User: The target is a toxin from a Rhizobiaceae bacterium, or possibly one domain of it.

Target sequence: MARYRLSRIADQKIESIYEYSILRFGEAQADSYFLGLHDLFELLASNPLMGQEEPELGDGIRRFLYEAHIVFYRPMSDGVLILDLKGVRQR

Starting antibody Fv: VH: EVQLQQSGAELVKPGASVKLSCTASGFTSTNTILHWVKQRPEQGLEWIGRIWIQFGDTKYDPKFQGKATITADTSSNAAYLQLSSLTSEDTAVYFCARRDYALPYWGQGTLVTVSS VL: DIVLTQSPASLAVSLGQRATISCRASESARLFRIEPLHWYQQKPGQPPKLLIYRASKRESGIPTRFSGSGSRTDFTLTINPVEADDVATYYCQQEGSSRSAFGGGTKLEIK

Structure prediction before any mutation:
Amino acid sequence: MARYRLSRIADQKIESIYEYSILRFGEAQADSYFLGLHDLFELLASNPLMGQEEPELGDGIRRFLYEAHIVFYRPMSDGVLILDLKGVRQR
Amino acid sequence: EVQLQQSGAELVKPGASVKLSCTASGFTSTNTILHWVKQRPEQGLEWIGRIWIQFGDTKYDPKFQGKATITADTSSNAAYLQLSSLTSEDTAVYFCARRDYALPYWGQGTLVTVSS
Amino acid sequence: DIVLTQSPASLAVSLGQRATISCRASESARLFRIEPLHWYQQKPGQPPKLLIYRASKRESGIPTRFSGSGSRTDFTLTINPVEADDVATYYCQQEGSSRSAFGGGTKLEIK
């Protein structure tokens, strides 16, 4: 029953990452990366406390490094809310 | 070179257990999800389950709950399939496959023969 | 529970003709822009080989005579024209969030 939801920002970022990946790496690799993100979001939904706390960004906000991106999320009663994704070199 | 190396054929008696291995190598991603697939002689493909090696996260087809146990070793990038309480219905080829955008990489399969 | 129904179970087609294989899913597993429905070819003594991913995308190295179509619950693999090397069993696979499933398979023979 645990599930993830995407914020508007996260949803837009995922679409941008997918489009960039198609142009740079091709459709197969873009699909692979997106499916990996989906798998990660489901894993986080089932294990909401596995990411590192980021109190400076707000109460309950956590981060998790995945491949080329840092995923920011917040635990929810029924899973997680994915807040944003930032490229590793964008910090 | 990209490879999935599976352990060798097994001849086992009913009631015993067996543990099969699948080792992934040559992949550039540190993210490894391996699936296990059963195929009985002259029969179709049956999905058993999968594991995300780095996290030990598993999913199973309900009909293999209690029969199959999937584990992993992150240091060797390997997954294992343990089959318990073997019967003649477990005689099959067992494939591992690495998930990407689909299942583009398959091992050659491991034949398990359950014989009295 | 995901159930994939392939039809026909076996198919005999003359060289140069069209073969059409159907896969019907009990429910859609569509995720974003991705139809997680894939097609595999298997010859005796070999592991399955990926032909088509995302319902319609050809895997690298797969001849253009293989094509896939469909969405949601109805999917089709088309082989046109059929060649002798296409004698094999074909499987659809749908990957859902909690589990995966294979269709029952379709054996293709040359008439």

What site does the antibody cover?

Reply: A mostly helical surface, where hydrophobic target residues such as Y18, F34, L35 and L43 lie among acidic ones such as E15, E27, D31, D39 and E42. The target's strand residues F64 and Y66 also take part. Numbering is sequential along each chain. All structures and binding effects here come from computation, not measurement.

User: The first step is heavy-chain R99L, in CDR-H3. What happens?

Reply: It is predicted to diminish binding greatly. The arginine forms a salt bridge with target D39, whereas the uncharged leucine only grazes it. Other contacts go too, including the bridge from heavy-chain K59 to target E42. Leaving D39 without its positive partner is the likely cost.

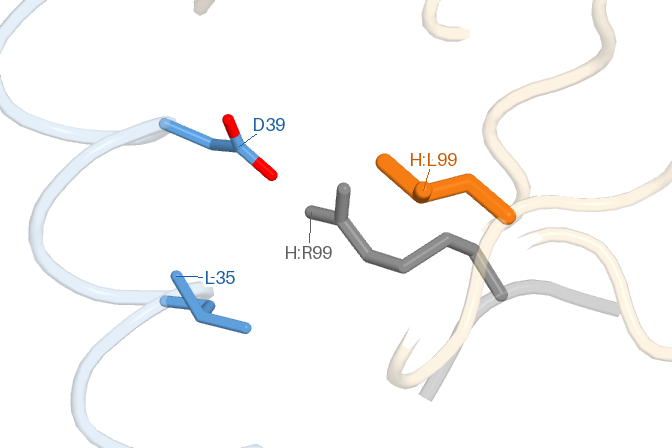
Heavy-chain R99L, with the old side chain in gray, the new one in orange, and target L35 and D39 in blue. Only one of the repeated predictions is pictured each time, with dashes for its possible hydrogen bonds; the text follows the consensus of the predictions, so the two can differ.

User: What about heavy-chain S29G with I33P, both in CDR-H1?

Reply: Together they are predicted to diminish binding severely. Heavy-chain S29 hydrogen-bonds to target E67, and heavy-chain I33 rests against target D39. The edited antibody cannot be placed reliably, so its contacts are unknown. Flexible glycine or rigid proline could each disturb the loop.

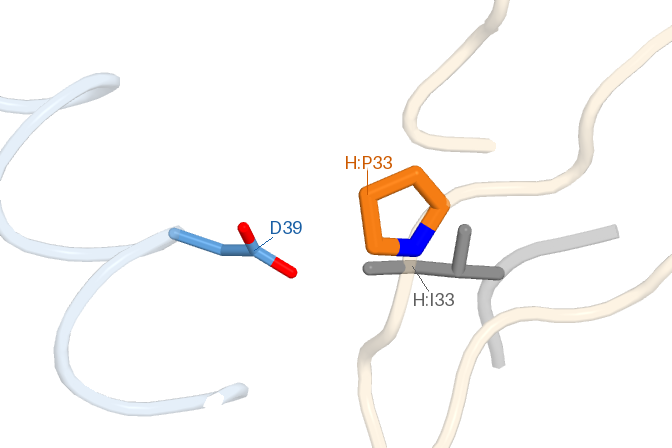
Heavy-chain I33P beside target D39.

User: And heavy-chain S29R alone?

Reply: Predicted binding stays about the same. Arginine replaces the hydrogen bond to target E67 with a salt bridge and adds a hydrogen bond to target S32. The cost of immobilizing a long, well-hydrated side chain may cancel those gains. The starting design remains the current lead.

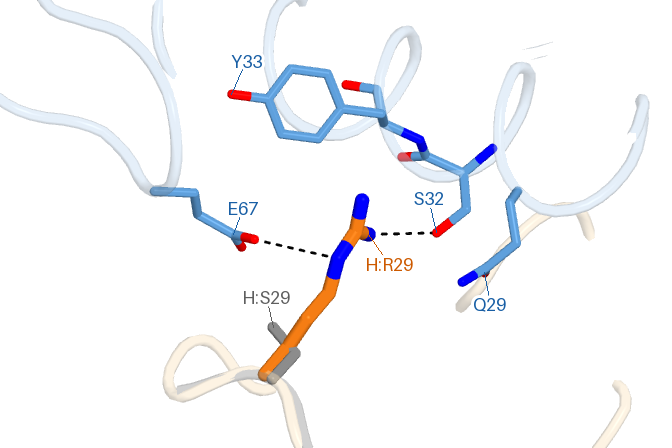
Heavy-chain S29R with target Q29, S32, Y33 and E67.

User: How does heavy-chain N31V in CDR-H1 fare with light-chain L31Q in CDR-L1?

Reply: This step is predicted to diminish binding sharply. Valine lies against target Y66 but cannot keep asparagine's hydrogen bond to it. Glutamine stays on target H38 and adds a hydrogen bond there, but gives up leucine's contact with target F34. Either loss could be responsible.

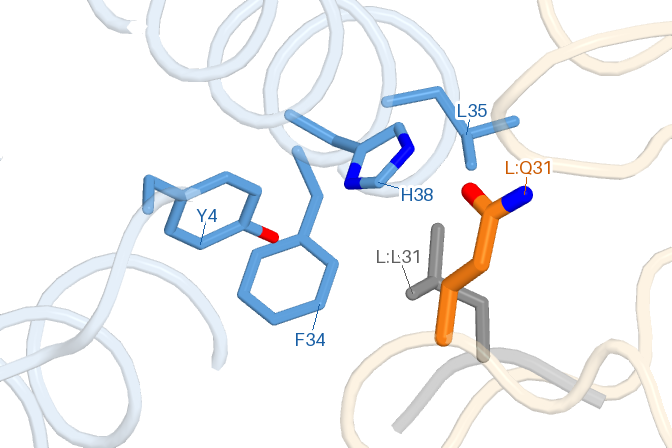
Light-chain L31Q with target Y4, F34, L35 and H38.

User: What do heavy-chain T30H in CDR-H1 and W52Y in CDR-H2 do?

Reply: They are predicted to diminish binding. The broad tryptophan ring covers target D39, L40, L43 and Y66, while the smaller tyrosine keeps only L43. Threonine merely brushes target E67, and histidine finds no lasting partner. The lost ring coverage seems the likelier cause, though the edits are not separated.

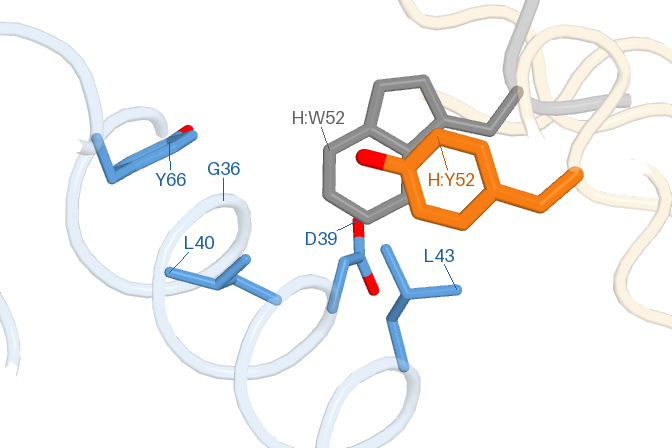
Heavy-chain W52Y among target G36, D39, L40, L43 and Y66.

User: What about heavy-chain F55D, also in CDR-H2?

Reply: Aspartate there is predicted to diminish binding greatly. Phenylalanine sits on a hydrophobic patch of target L43, M50 and F64. No dependable model of the edited complex emerges, but a short, charged side chain would probably cover this patch poorly and be costly to bury.

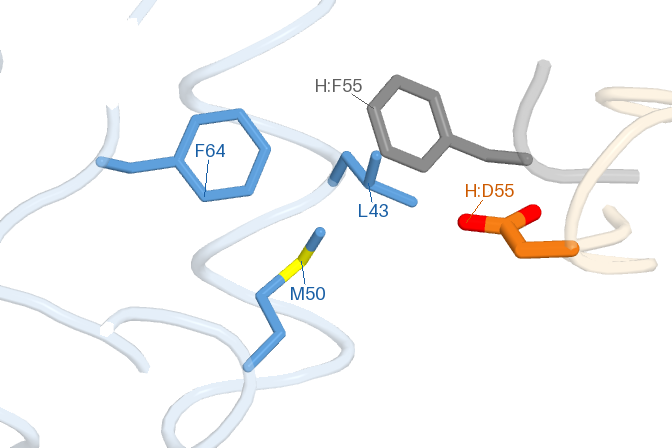
Heavy-chain F55D with target L43, M50 and F64.

User: And light-chain L31S in CDR-L1 with S97I in CDR-L3?

Reply: The pair is predicted to diminish binding. Serine scarcely reaches target F34 and H38, where leucine fits closely. Isoleucine trades a hydrogen bond to target H38 for contact with target Y4 and E42. That new packing apparently fails to offset the losses, which include light-chain F32 leaving target Y18.

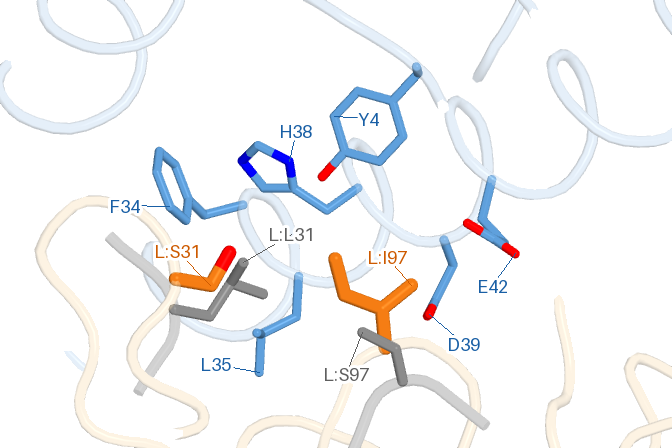
Light-chain S97I and L31S with target Y4, F34, H38 and E42.

User: What happens with heavy-chain R99Y?

Reply: Tyrosine is predicted to diminish binding. The salt bridge to target D39 disappears, and the ring makes only glancing contact with target L35 and D39. This again suggests that the charge matters, although the contacts do not explain why tyrosine costs less than leucine.

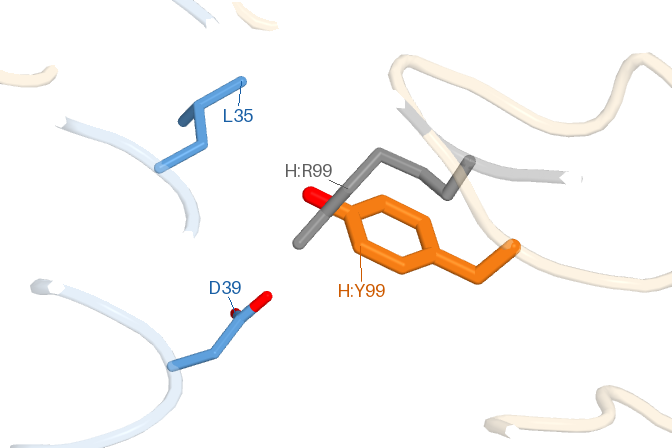
Heavy-chain R99Y beside target L35 and D39.

User: How about heavy-chain F55H together with R99K?

Reply: That combination is predicted to diminish binding steeply. Lysine preserves the salt bridge to target D39, while the more polar histidine keeps target L43 but loses M50 and F64. Poorer hydrophobic coverage is a plausible cause, though lysine may also be an imperfect substitute for arginine.

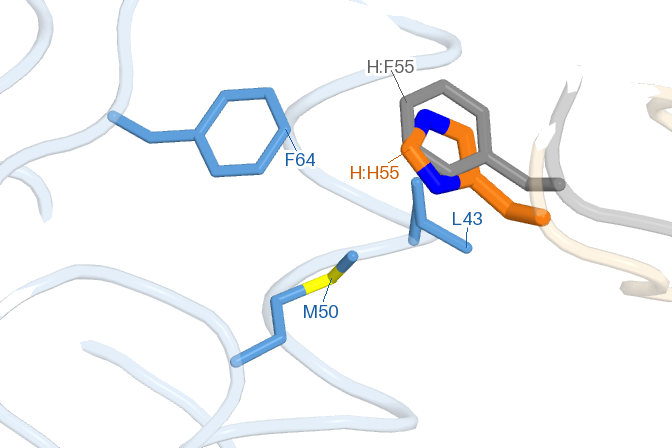
Heavy-chain F55H with target L43, M50 and F64.

User: What does light-chain I34L do in CDR-L1?

Reply: It is predicted to boost binding. Both side chains touch target D31 and F34, but leucine reaches target Y18 in place of L35. Meanwhile, light-chain F32 leaves target Y18, and light-chain S97 loses its hydrogen bond to target H38. Since the two side chains are equal in size, leucine's branching may simply fit these aromatic rings better. The edit is carried forward in the current lead.

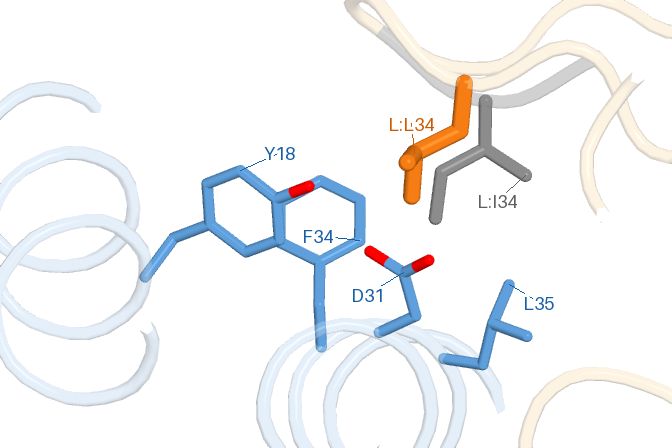
Light-chain I34L among target Y18, D31, F34 and L35.

User: On that background, what about heavy-chain R99T with the framework edit light-chain Y53N?

Reply: These edits are predicted to diminish binding greatly. Threonine gives up the salt bridge to target D39, and asparagine gives up tyrosine's contact with target A28. Neither shorter side chain holds on to the target. Earlier steps make the lost arginine a suspect, but the tyrosine's share is unknown.

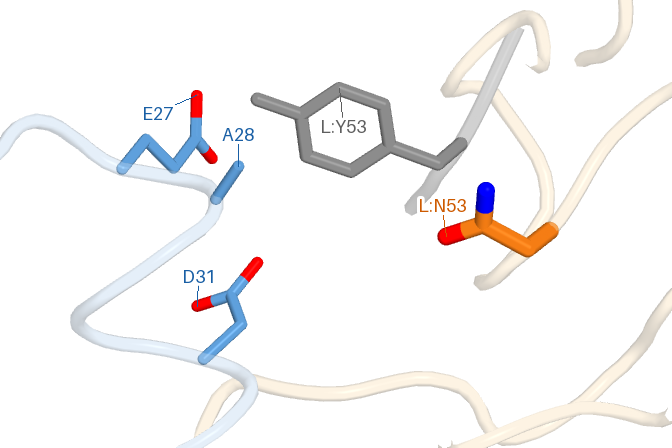
Light-chain Y53N with target E27, A28 and D31.

User: And heavy-chain K59R in CDR-H2 with light-chain S97P in CDR-L3?

Reply: They are predicted to leave binding essentially unchanged. Arginine exchanges lysine's salt bridge to target E42 for a hydrogen bond to target S46. Proline settles against target H38 and E42, where serine only skims E42. Gains and losses may balance, and neither edit is kept.

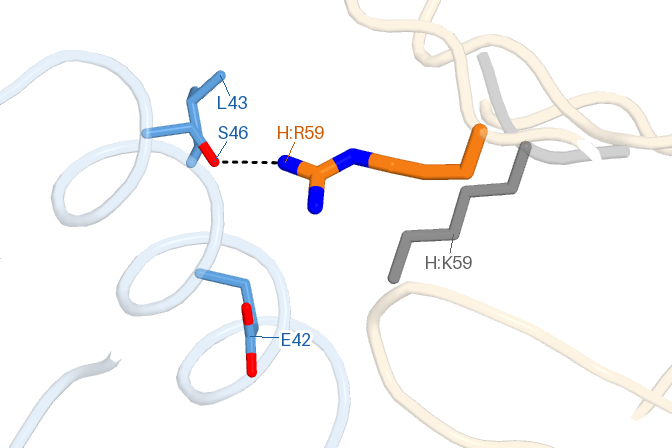
Heavy-chain K59R with target E42, L43 and S46.

User: What comes of heavy-chain Y101W in CDR-H3?

Reply: The larger ring is predicted to diminish binding. Tyrosine lies against target A28 and D31, whereas tryptophan lies against L35 and D39. Heavy-chain S29 and N31 lose the hydrogen bonds they make to target E67 in the current lead, and heavy-chain W52 leaves target Y66. The added bulk may shift the neighboring loops.

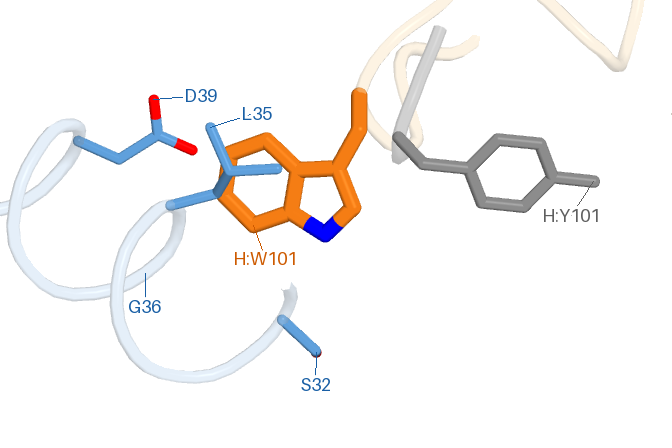
Heavy-chain Y101W with target S32, L35, G36 and D39, the old binder overlaid on the new pose.

User: How does heavy-chain R99L behave in the current lead?

Reply: Here too it is predicted to diminish binding severely. Leucine cannot form arginine's salt bridge to target D39, and this time the modelled complex is too uncertain to show new contacts. Light-chain I34L does not appear to make the arginine dispensable.

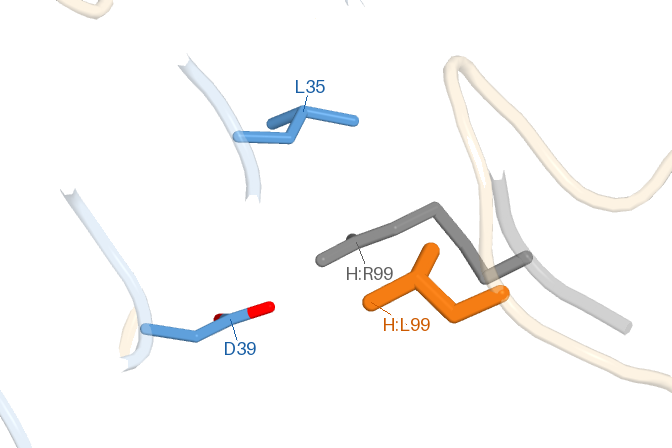
Heavy-chain R99L beside target L35 and D39.

User: What about light-chain E95A and S100P, both in CDR-L3?

Reply: This step is predicted to diminish binding. Neither position touches the target consistently, before or after, so direct contacts do not explain it. Elsewhere, light-chain L34 loses target F34 and light-chain Y53 loses target A28, which could reflect a change in how the loops support one another.

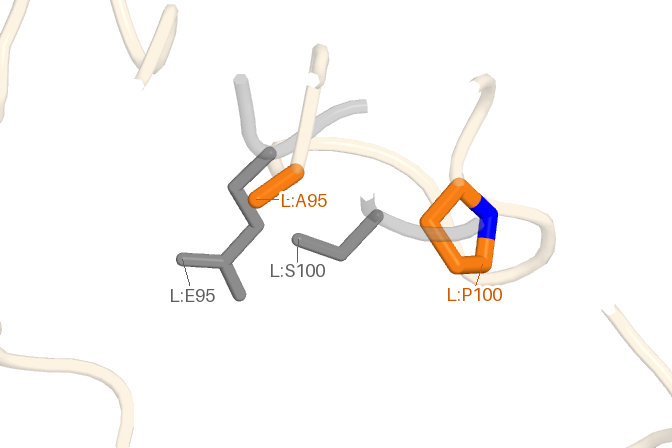
Light-chain E95A and S100P, with no target residue close enough to draw.

User: And light-chain A29V with F32W, in CDR-L1?

Reply: Together they are predicted to boost binding. Phenylalanine touches target E15 and F34. Tryptophan keeps both, extends to target I14 and Y18, and hydrogen-bonds to target D11, a bond its ring NH is suited to donate. Light-chain R33 gains a salt bridge to target D11 while losing one to E19, and heavy-chain S29 and K59 lose their links to target E67 and E42. Light-chain position 29 makes no stable target contact either way, so tryptophan is the likelier contributor, though valine could help indirectly. Both edits join the current lead.

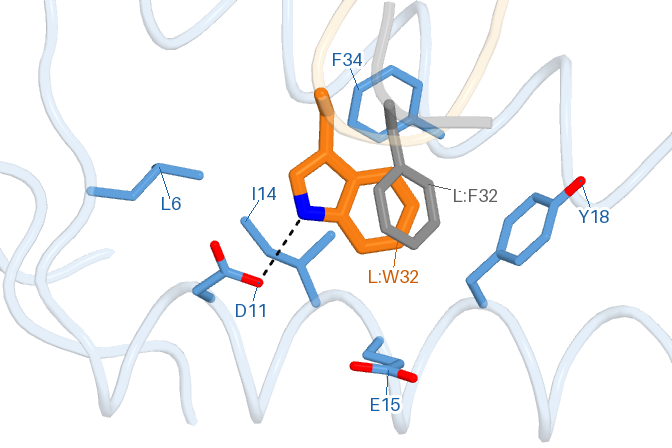
Light-chain F32W among target L6, D11, I14, E15, Y18 and F34.

User: What does heavy-chain Q54L do in CDR-H2?

Reply: Little or no change in binding is predicted. Neither glutamine nor leucine engages the target steadily, so the added hydrophobic surface presumably has nothing to rest against. The current lead keeps glutamine.

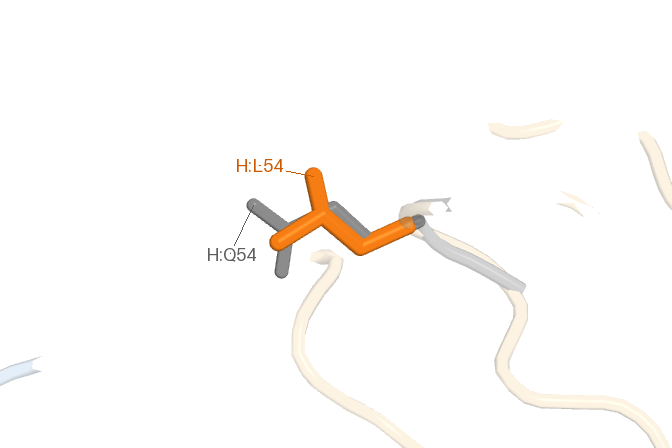
Heavy-chain Q54L, with no target residue near enough to show.

User: How about heavy-chain I33T in CDR-H1 with light-chain L31D in CDR-L1?

Reply: The two are predicted to diminish binding sharply. Threonine loses isoleucine's contact with target D39. Aspartate loses target F34 and hardly reaches H38, and nearby light-chain L34 slips off target Y18. Both edits replace hydrophobic packing with a smaller polar group, so either could account for the drop. Neither is kept.

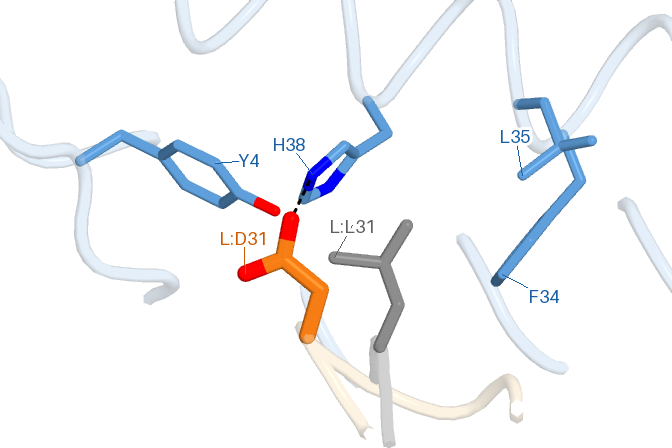
Light-chain L31D with target Y4, F34, L35 and H38.

User: Which design comes out best overall?

Reply: The one carrying light-chain A29V, F32W and I34L, with the heavy chain unchanged. It is predicted to bind better than the starting design, and its interface is modelled with confidence.

Final sequence: VH: EVQLQQSGAELVKPGASVKLSCTASGFTSTNTILHWVKQRPEQGLEWIGRIWIQFGDTKYDPKFQGKATITADTSSNAAYLQLSSLTSEDTAVYFCARRDYALPYWGQGTLVTVSS VL: DIVLTQSPASLAVSLGQRATISCRASESVRLWRLEPLHWYQQKPGQPPKLLIYRASKRESGIPTRFSGSGSRTDFTLTINPVEADDVATYYCQQEGSSRSAFGGGTKLEIK

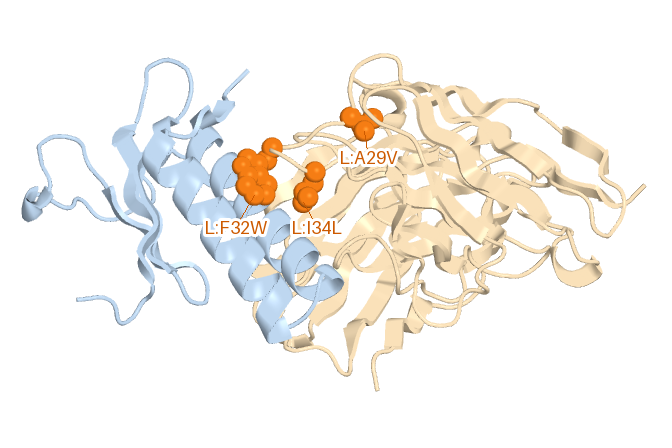
The whole final complex, with the target in pale blue, the binder in pale orange, and side chains that differ from the start as orange spheres.

User: What does this target want from a binder?

Reply: The predictions favor large, well-fitted side chains on two hydrophobic patches, with positive charges facing the nearby acids. On one patch, heavy-chain W52 and F55 spread aromatic rings over target L40, L43, M50, F64 and Y66. On the other, light-chain L31, W32 and L34 cover target I14, Y18, F34 and H38. Both predicted gains arise in this light-chain loop: leucine at 34, and tryptophan at 32 together with valine at 29.

The best-supported charge pair is heavy-chain R99 with target D39. Light-chain R33, R54 and K57 also pair with acids among target D11, E15, E27 and D31, though no edit tests them.

Rearranging polar contacts at heavy-chain 29 or 59 brings no predicted gain in these steps. The predictions disfavor an uncharged residue at heavy-chain 99 and the extra bulk of tryptophan at heavy-chain 101. They also argue against smaller or more polar side chains at heavy-chain 33, 52 and 55 and light-chain 31, although most of that evidence comes from paired edits.